Interviewer: The target is a hydrogenase maturation protease from a Bacteroidota bacterium.

Target sequence: MIAETNNNILVLGIGNEMLKDDGIGPKLVKKLQNFLPSENIDYMTSLLGGMETIEIMKGYDEVVIIDGIITDDGMPGTVYYMTYPLNMKTLHLSNAHDISFDMSVKLARRLNIPFPERIRIIAIEILEDREFGEELTEPLQERYGEIFSTIAGMVQESACCE

Starting minibinder: KISERILEKAKKQIEELGILLSGGEPFDINFDSPNSLEDLEEYIRDVEKRNGKKFGDIARLLRILIRQFVYFLRKFQR

Designer: Every structure here, and every gain, loss or tie, is a computational estimate rather than a measurement.

Interviewer: Is R5E predicted to be an improvement or a regression?

Designer: Neither; it performs on par. In the binder's first helix, R5 forms a salt bridge with the target's E134, while glutamate finds no steady partner. That bridge seems dispensable, and the starting design remains the parent sequence.

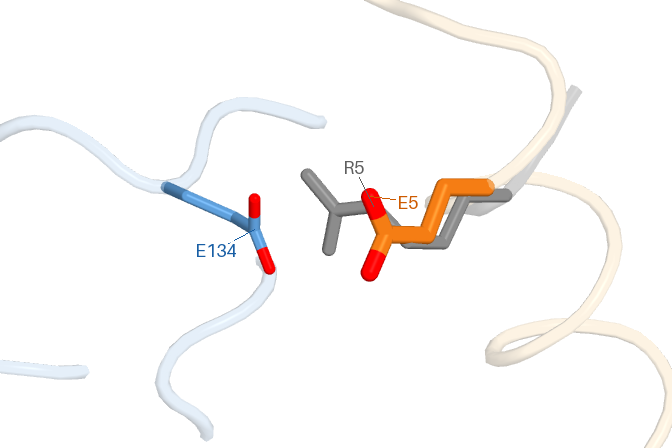
R5E near the target's E134, with the old side chain gray, the new one orange and target residues blue. The close-ups each come from a single predicted structure, whose polar contacts are dashed; the discussion ignores those that don't recur across predictions.

Interviewer: What happens to binding if we go with D57S?

Designer: It's predicted to improve, so this becomes the parent sequence. In the third helix, serine keeps aspartate's contact with the target's L48 but loses its hydrogen bond to the G49 backbone, and binder L17 leaves L48. Those losses don't explain the gain, though shedding a charge beside a leucine may help.

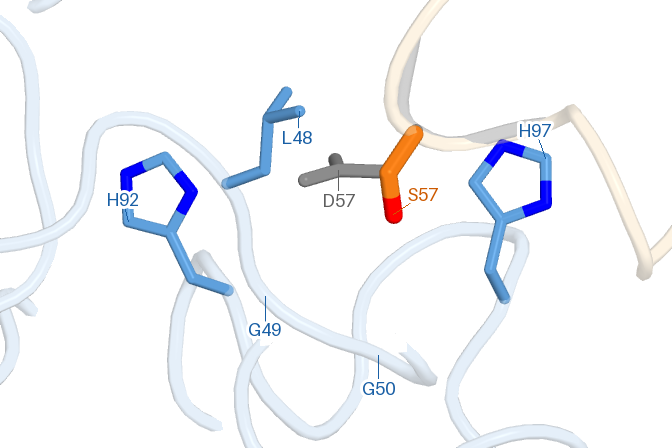
D57S with target residues L48, G49 and H97.

Interviewer: Sort F55S/L61Q into a bin: stronger binder, weaker binder or no change.

Designer: Weaker binder, by prediction. Loop position 55 has no steady target contact either way. In the third helix, L61 rests against the target's L48, whereas glutamine hydrogen-bonds to N16. That may be a poor trade for hydrophobic packing, but the swaps can't be separated.

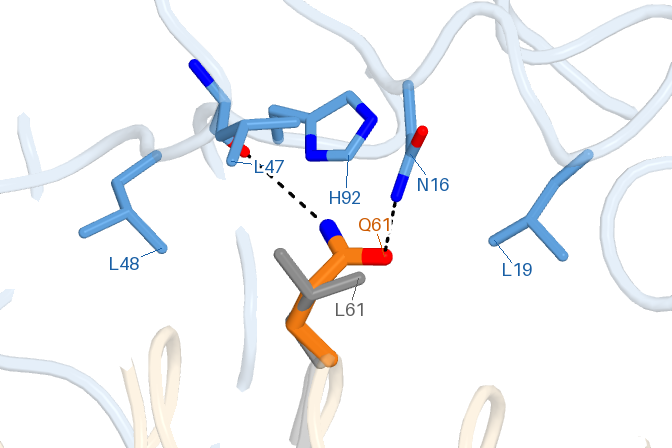
L61Q with target residues N16, L47 and L48.

Interviewer: How would G56E/F72Y change the interaction?

Designer: It likely wouldn't, the model says. Both sit in the third helix. Position 56 goes from grazing the target's H97 to grazing N95 and A96, and either ring at 72 meets F132. The parent sequence stays.

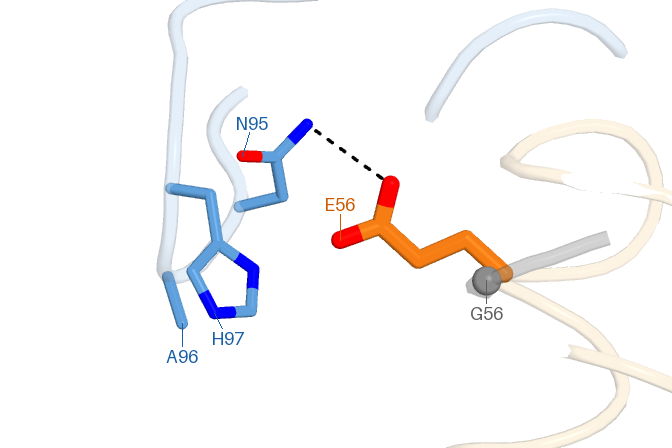
G56E beside the target's N95, A96 and H97.

Interviewer: Is R60K/L65E an upgrade?

Designer: No, a large predicted downgrade. In the third helix, R60 has a salt bridge to the target's D129, while lysine only brushes L91 and N95. Glutamate at 65 keeps F132 and hydrogen-bonds to N16, but gives up leucine's contact with L19. Putting a charge in that hydrophobic patch is plausibly costly.

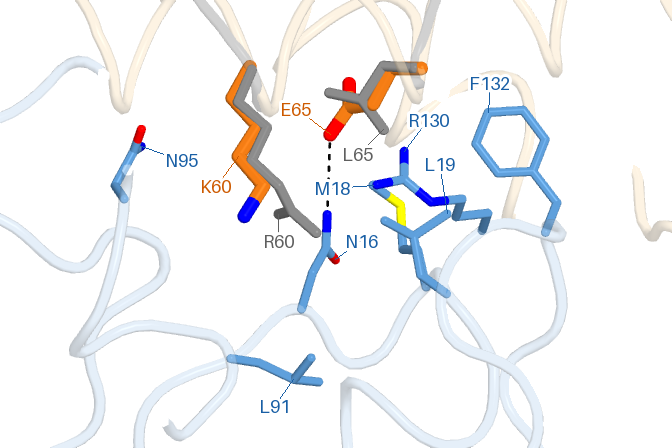
R60K/L65E with target residues including N16, L19 and F132.

Interviewer: Is complex formation favoured or disfavoured by I6F/F72Y?

Designer: Favoured in the prediction, and both swaps join D57S in the parent sequence. In the first helix, I6 touches the target's F132 and E134; phenylalanine also reaches M18 and G133. Y72 stays on F132, and binder F69 regains contact there. Broader packing may outweigh the salt bridges that binder R5 and R60 lose, though neither swap is tested alone.

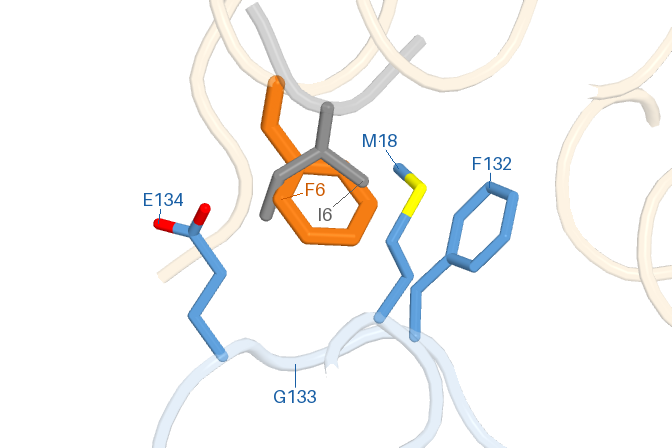
I6F against the target's M18, F132, G133 and E134.

Interviewer: Does G56E alone improve on that parent sequence or regress?

Designer: Neither; it's computed to be on par. Glycine skims the target's H97 and D98, and glutamate settles against H97 without evident benefit. We keep glycine.

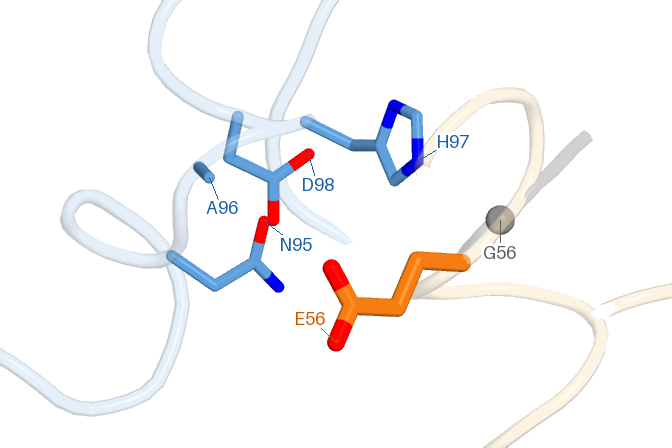
G56E near the target's H97 and D98.

Interviewer: What happens to binding with K9R?

Designer: Nothing much is predicted. Either positive side chain bridges from the first helix to the target's E134, so they seem interchangeable. Lysine stays.

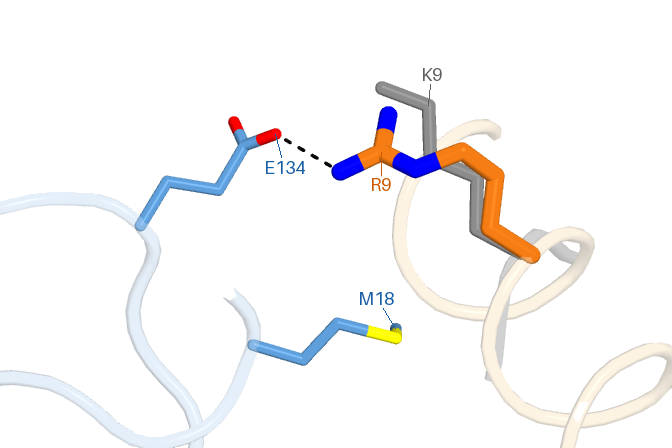
K9R with the target's M18 and E134.

Interviewer: Which bin for A59M/Q68N: stronger, weaker or no change?

Designer: Predicted weaker. Both are in the third helix, where 59 has no steady target contact before or after. Q68 lies along the target's R130, E131 and F132, hydrogen-bonding to the F132 backbone. The shorter asparagine keeps that bond and trades packing on R130 for a bond to its backbone. The contacts offer no clear explanation.

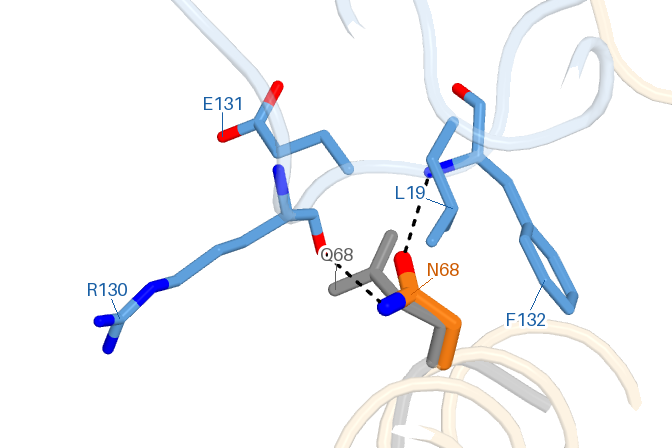
Q68N beside the target's R130, E131 and F132.

Interviewer: How would F6H/E48M change the interaction?

Designer: It would be expected to weaken it. Histidine still covers the target's M18, F132 and G133 and hydrogen-bonds to E134, but is more polar than phenylalanine. In the binder's second helix, replacing E48 with methionine removes a hydrogen bond to the target's H97. Either could be responsible.

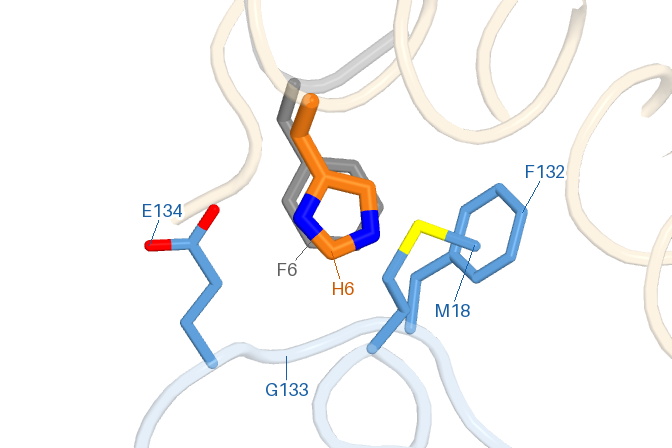
F6H with target residues M18, F132, G133 and E134.

Interviewer: Is K53H/F69Y an upgrade?

Designer: More of a sidegrade, computationally, so we don't keep it. The binder's loop residue K53 lies against the target's H97, D98 and I99. Histidine loses H97 but adds hydrogen bonds with D98 and I99, perhaps an even exchange. In the third helix, Y69 meets F132 as phenylalanine does.

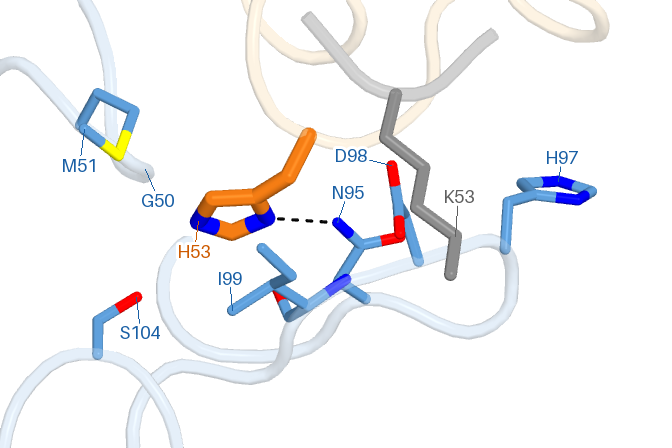
K53H near the target's H97, D98 and I99.

Interviewer: Does F6Y favour or disfavour the complex?

Designer: It disfavours it in the model. Tyrosine keeps phenylalanine's contacts and adds hydrogen bonds to the backbone of the target's M18 and G133, while binder Q13 loses M18. The bonds may not repay the cost of stripping water from the hydroxyl. A preference for a nonpolar ring would fit the histidine candidate too.

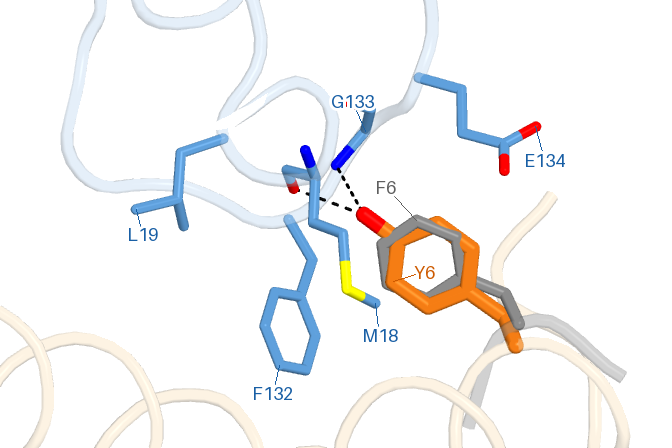
F6Y with target residues including M18, F132 and G133.

Interviewer: Is Q13F/F69I an improvement or a regression?

Designer: A large predicted regression. In the first helix, Q13 hydrogen-bonds to the target's N16 and touches M18. Phenylalanine contacts M18 and L47 but cannot make that bond. I69 still reaches F132, without an aromatic ring. Either loss may matter, and binder F6 and Q68 also shed contacts.

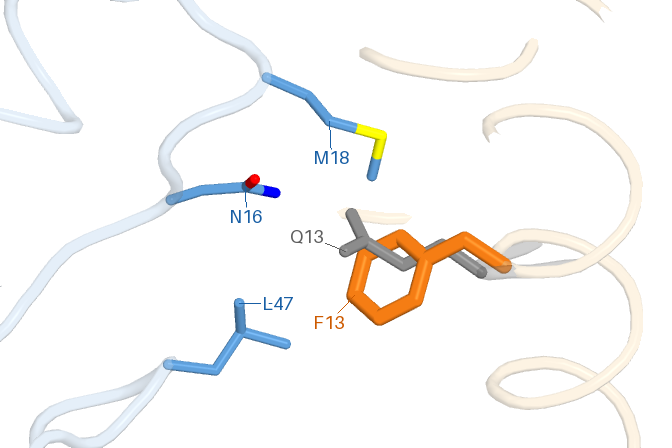
Q13F among the target's N16, M18 and L47.

Interviewer: What happens if we go with A10M/K53R?

Designer: Predicted binding gets much weaker. The first helix's small A10 sits against the target's F132, and methionine extends to M18 as well. R53 leaves H97, D98 and I99, just grazing M51. Binder F6 loses G133 and L61 loses L48, suggesting a disturbed fit.

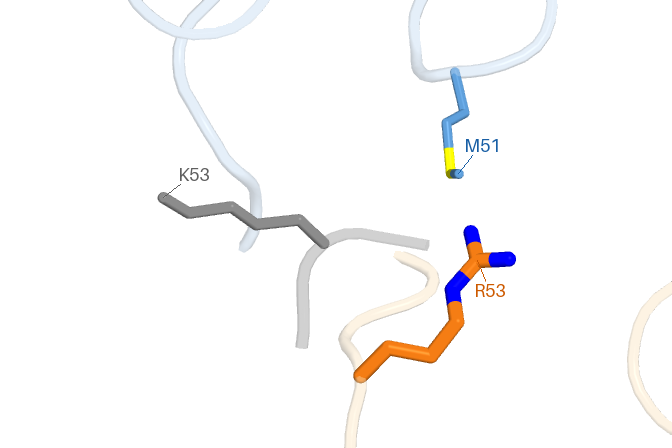
K53R near the target's M51, with the old binder laid onto the new pose.

Interviewer: Stronger, weaker or no change for L7R/G56L?

Designer: Weaker, as modelled. In the first helix, L7 touches the target's F132, while arginine has no steady contact. L56 rests on H97, which glycine only skims. Losing hydrophobic cover on F132 is a plausible cause, though it isn't isolated.

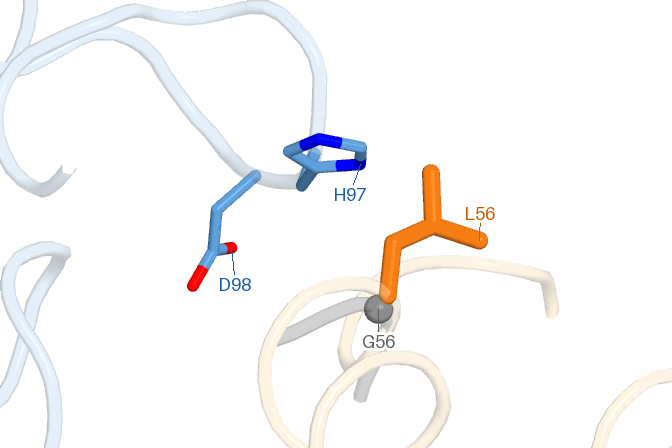
G56L beside the target's H97 and D98.

Interviewer: How would A10L change the interaction?

Designer: It's predicted to weaken it greatly. Alanine fits against the target's F132, but leucine yields no reliable pose, so its contacts are unknown. Together with the methionine candidate, this suggests there's little room here.

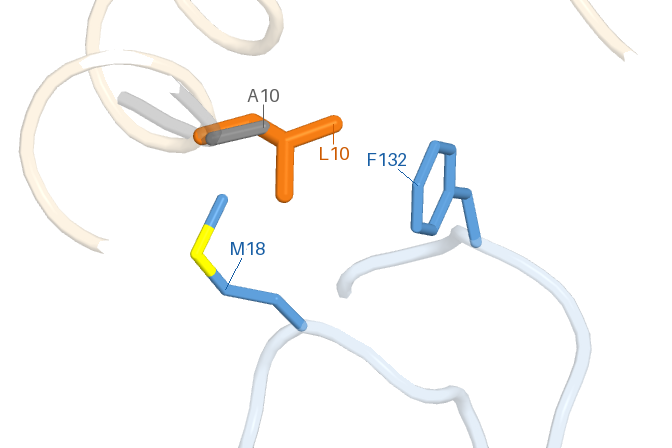
A10L with the target's M18 and F132.

Interviewer: Is K53R alone an upgrade?

Designer: No, a predicted sidegrade, and lysine stays. Arginine gives up the target's H97 and I99 and only brushes D98, while binder R60 regains its bridge to D129. That points to A10M as the likely problem in the earlier pair.

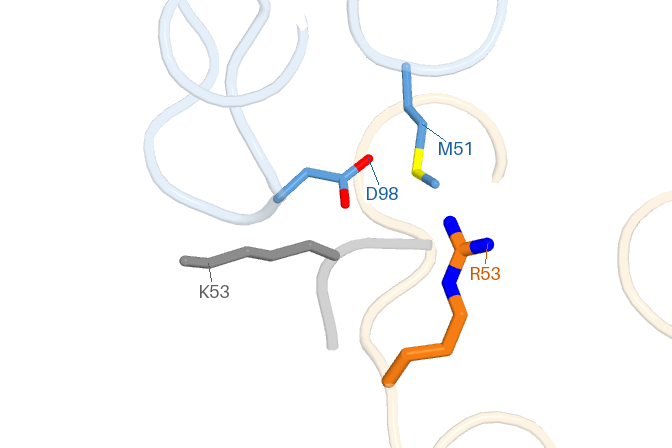
K53R near the target's M51 and D98, with the old binder laid onto the new pose.

Interviewer: Is complex formation favoured or disfavoured by Q68F?

Designer: Strongly disfavoured in the prediction, with no trustworthy pose. Phenylalanine is bulkier than glutamine and its side chain cannot hydrogen-bond to the target's F132 backbone, so both shape and polarity may be at fault.

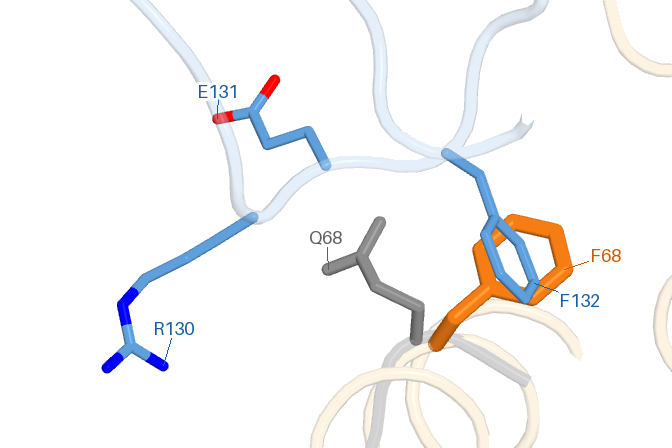
Q68F by the target's R130, E131 and F132, with the variant laid onto the earlier design's pose.

Interviewer: Is R60H/L65A an improvement or a regression?

Designer: A large computed regression, and the pose is uncertain. In the parent sequence, R60 sits near the target's like-charged R130, and L65 contacts L19 and F132. Alanine would probably leave a gap there. Both candidates that replace L65 fare badly, but both also replace R60.

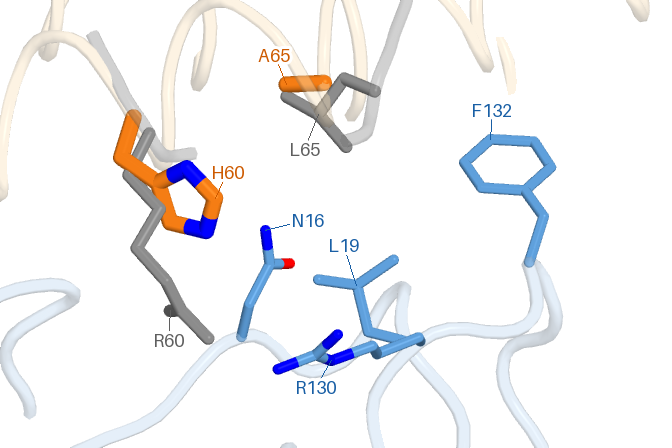
R60H/L65A with target residues N16, L19, R130 and F132.

Interviewer: Which design is best overall?

Designer: The one carrying I6F/D57S/F72Y. It's predicted to bind far better than the start, with a confidently modelled interface.

Its sequence: KISERFLEKAKKQIEELGILLSGGEPFDINFDSPNSLEDLEEYIRDVEKRNGKKFGSIARLLRILIRQFVYYLRKFQR

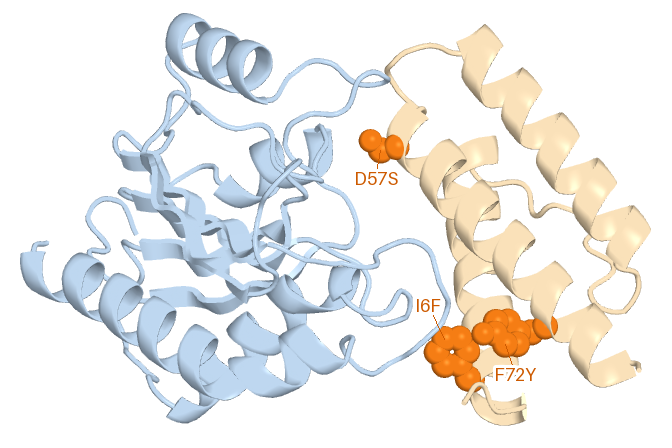
The whole final complex, target pale blue and binder pale orange, with side chains that differ from the start as orange spheres.

Interviewer: What does this target want from a binder?

Designer: The predictions favor a close hydrophobic fit around the target's F132, M18 and L19, all on loops. On the binder, that means phenylalanine at 6, a small alanine at 10, and probably leucines at 7 and 65, with phenylalanine or tyrosine at 69 and 72. Binder L61 covers the target's L48.

Around that patch, they favor serine over aspartate at binder position 57; in the final model it hydrogen-bonds to the target's D98. Binder Q13, E48 and Q68 look worth keeping for their bonds to the target's N16, H97 and F132 backbone, though much of that evidence comes from paired swaps. Binder positions 5, 9, 53 and 56 tolerate some change.

Avoid bulk at 10, phenylalanine at 68, polar rings at 6 and, more tentatively, charges on the hydrophobic patch. An extra hydrogen bond alone doesn't ensure better predicted binding.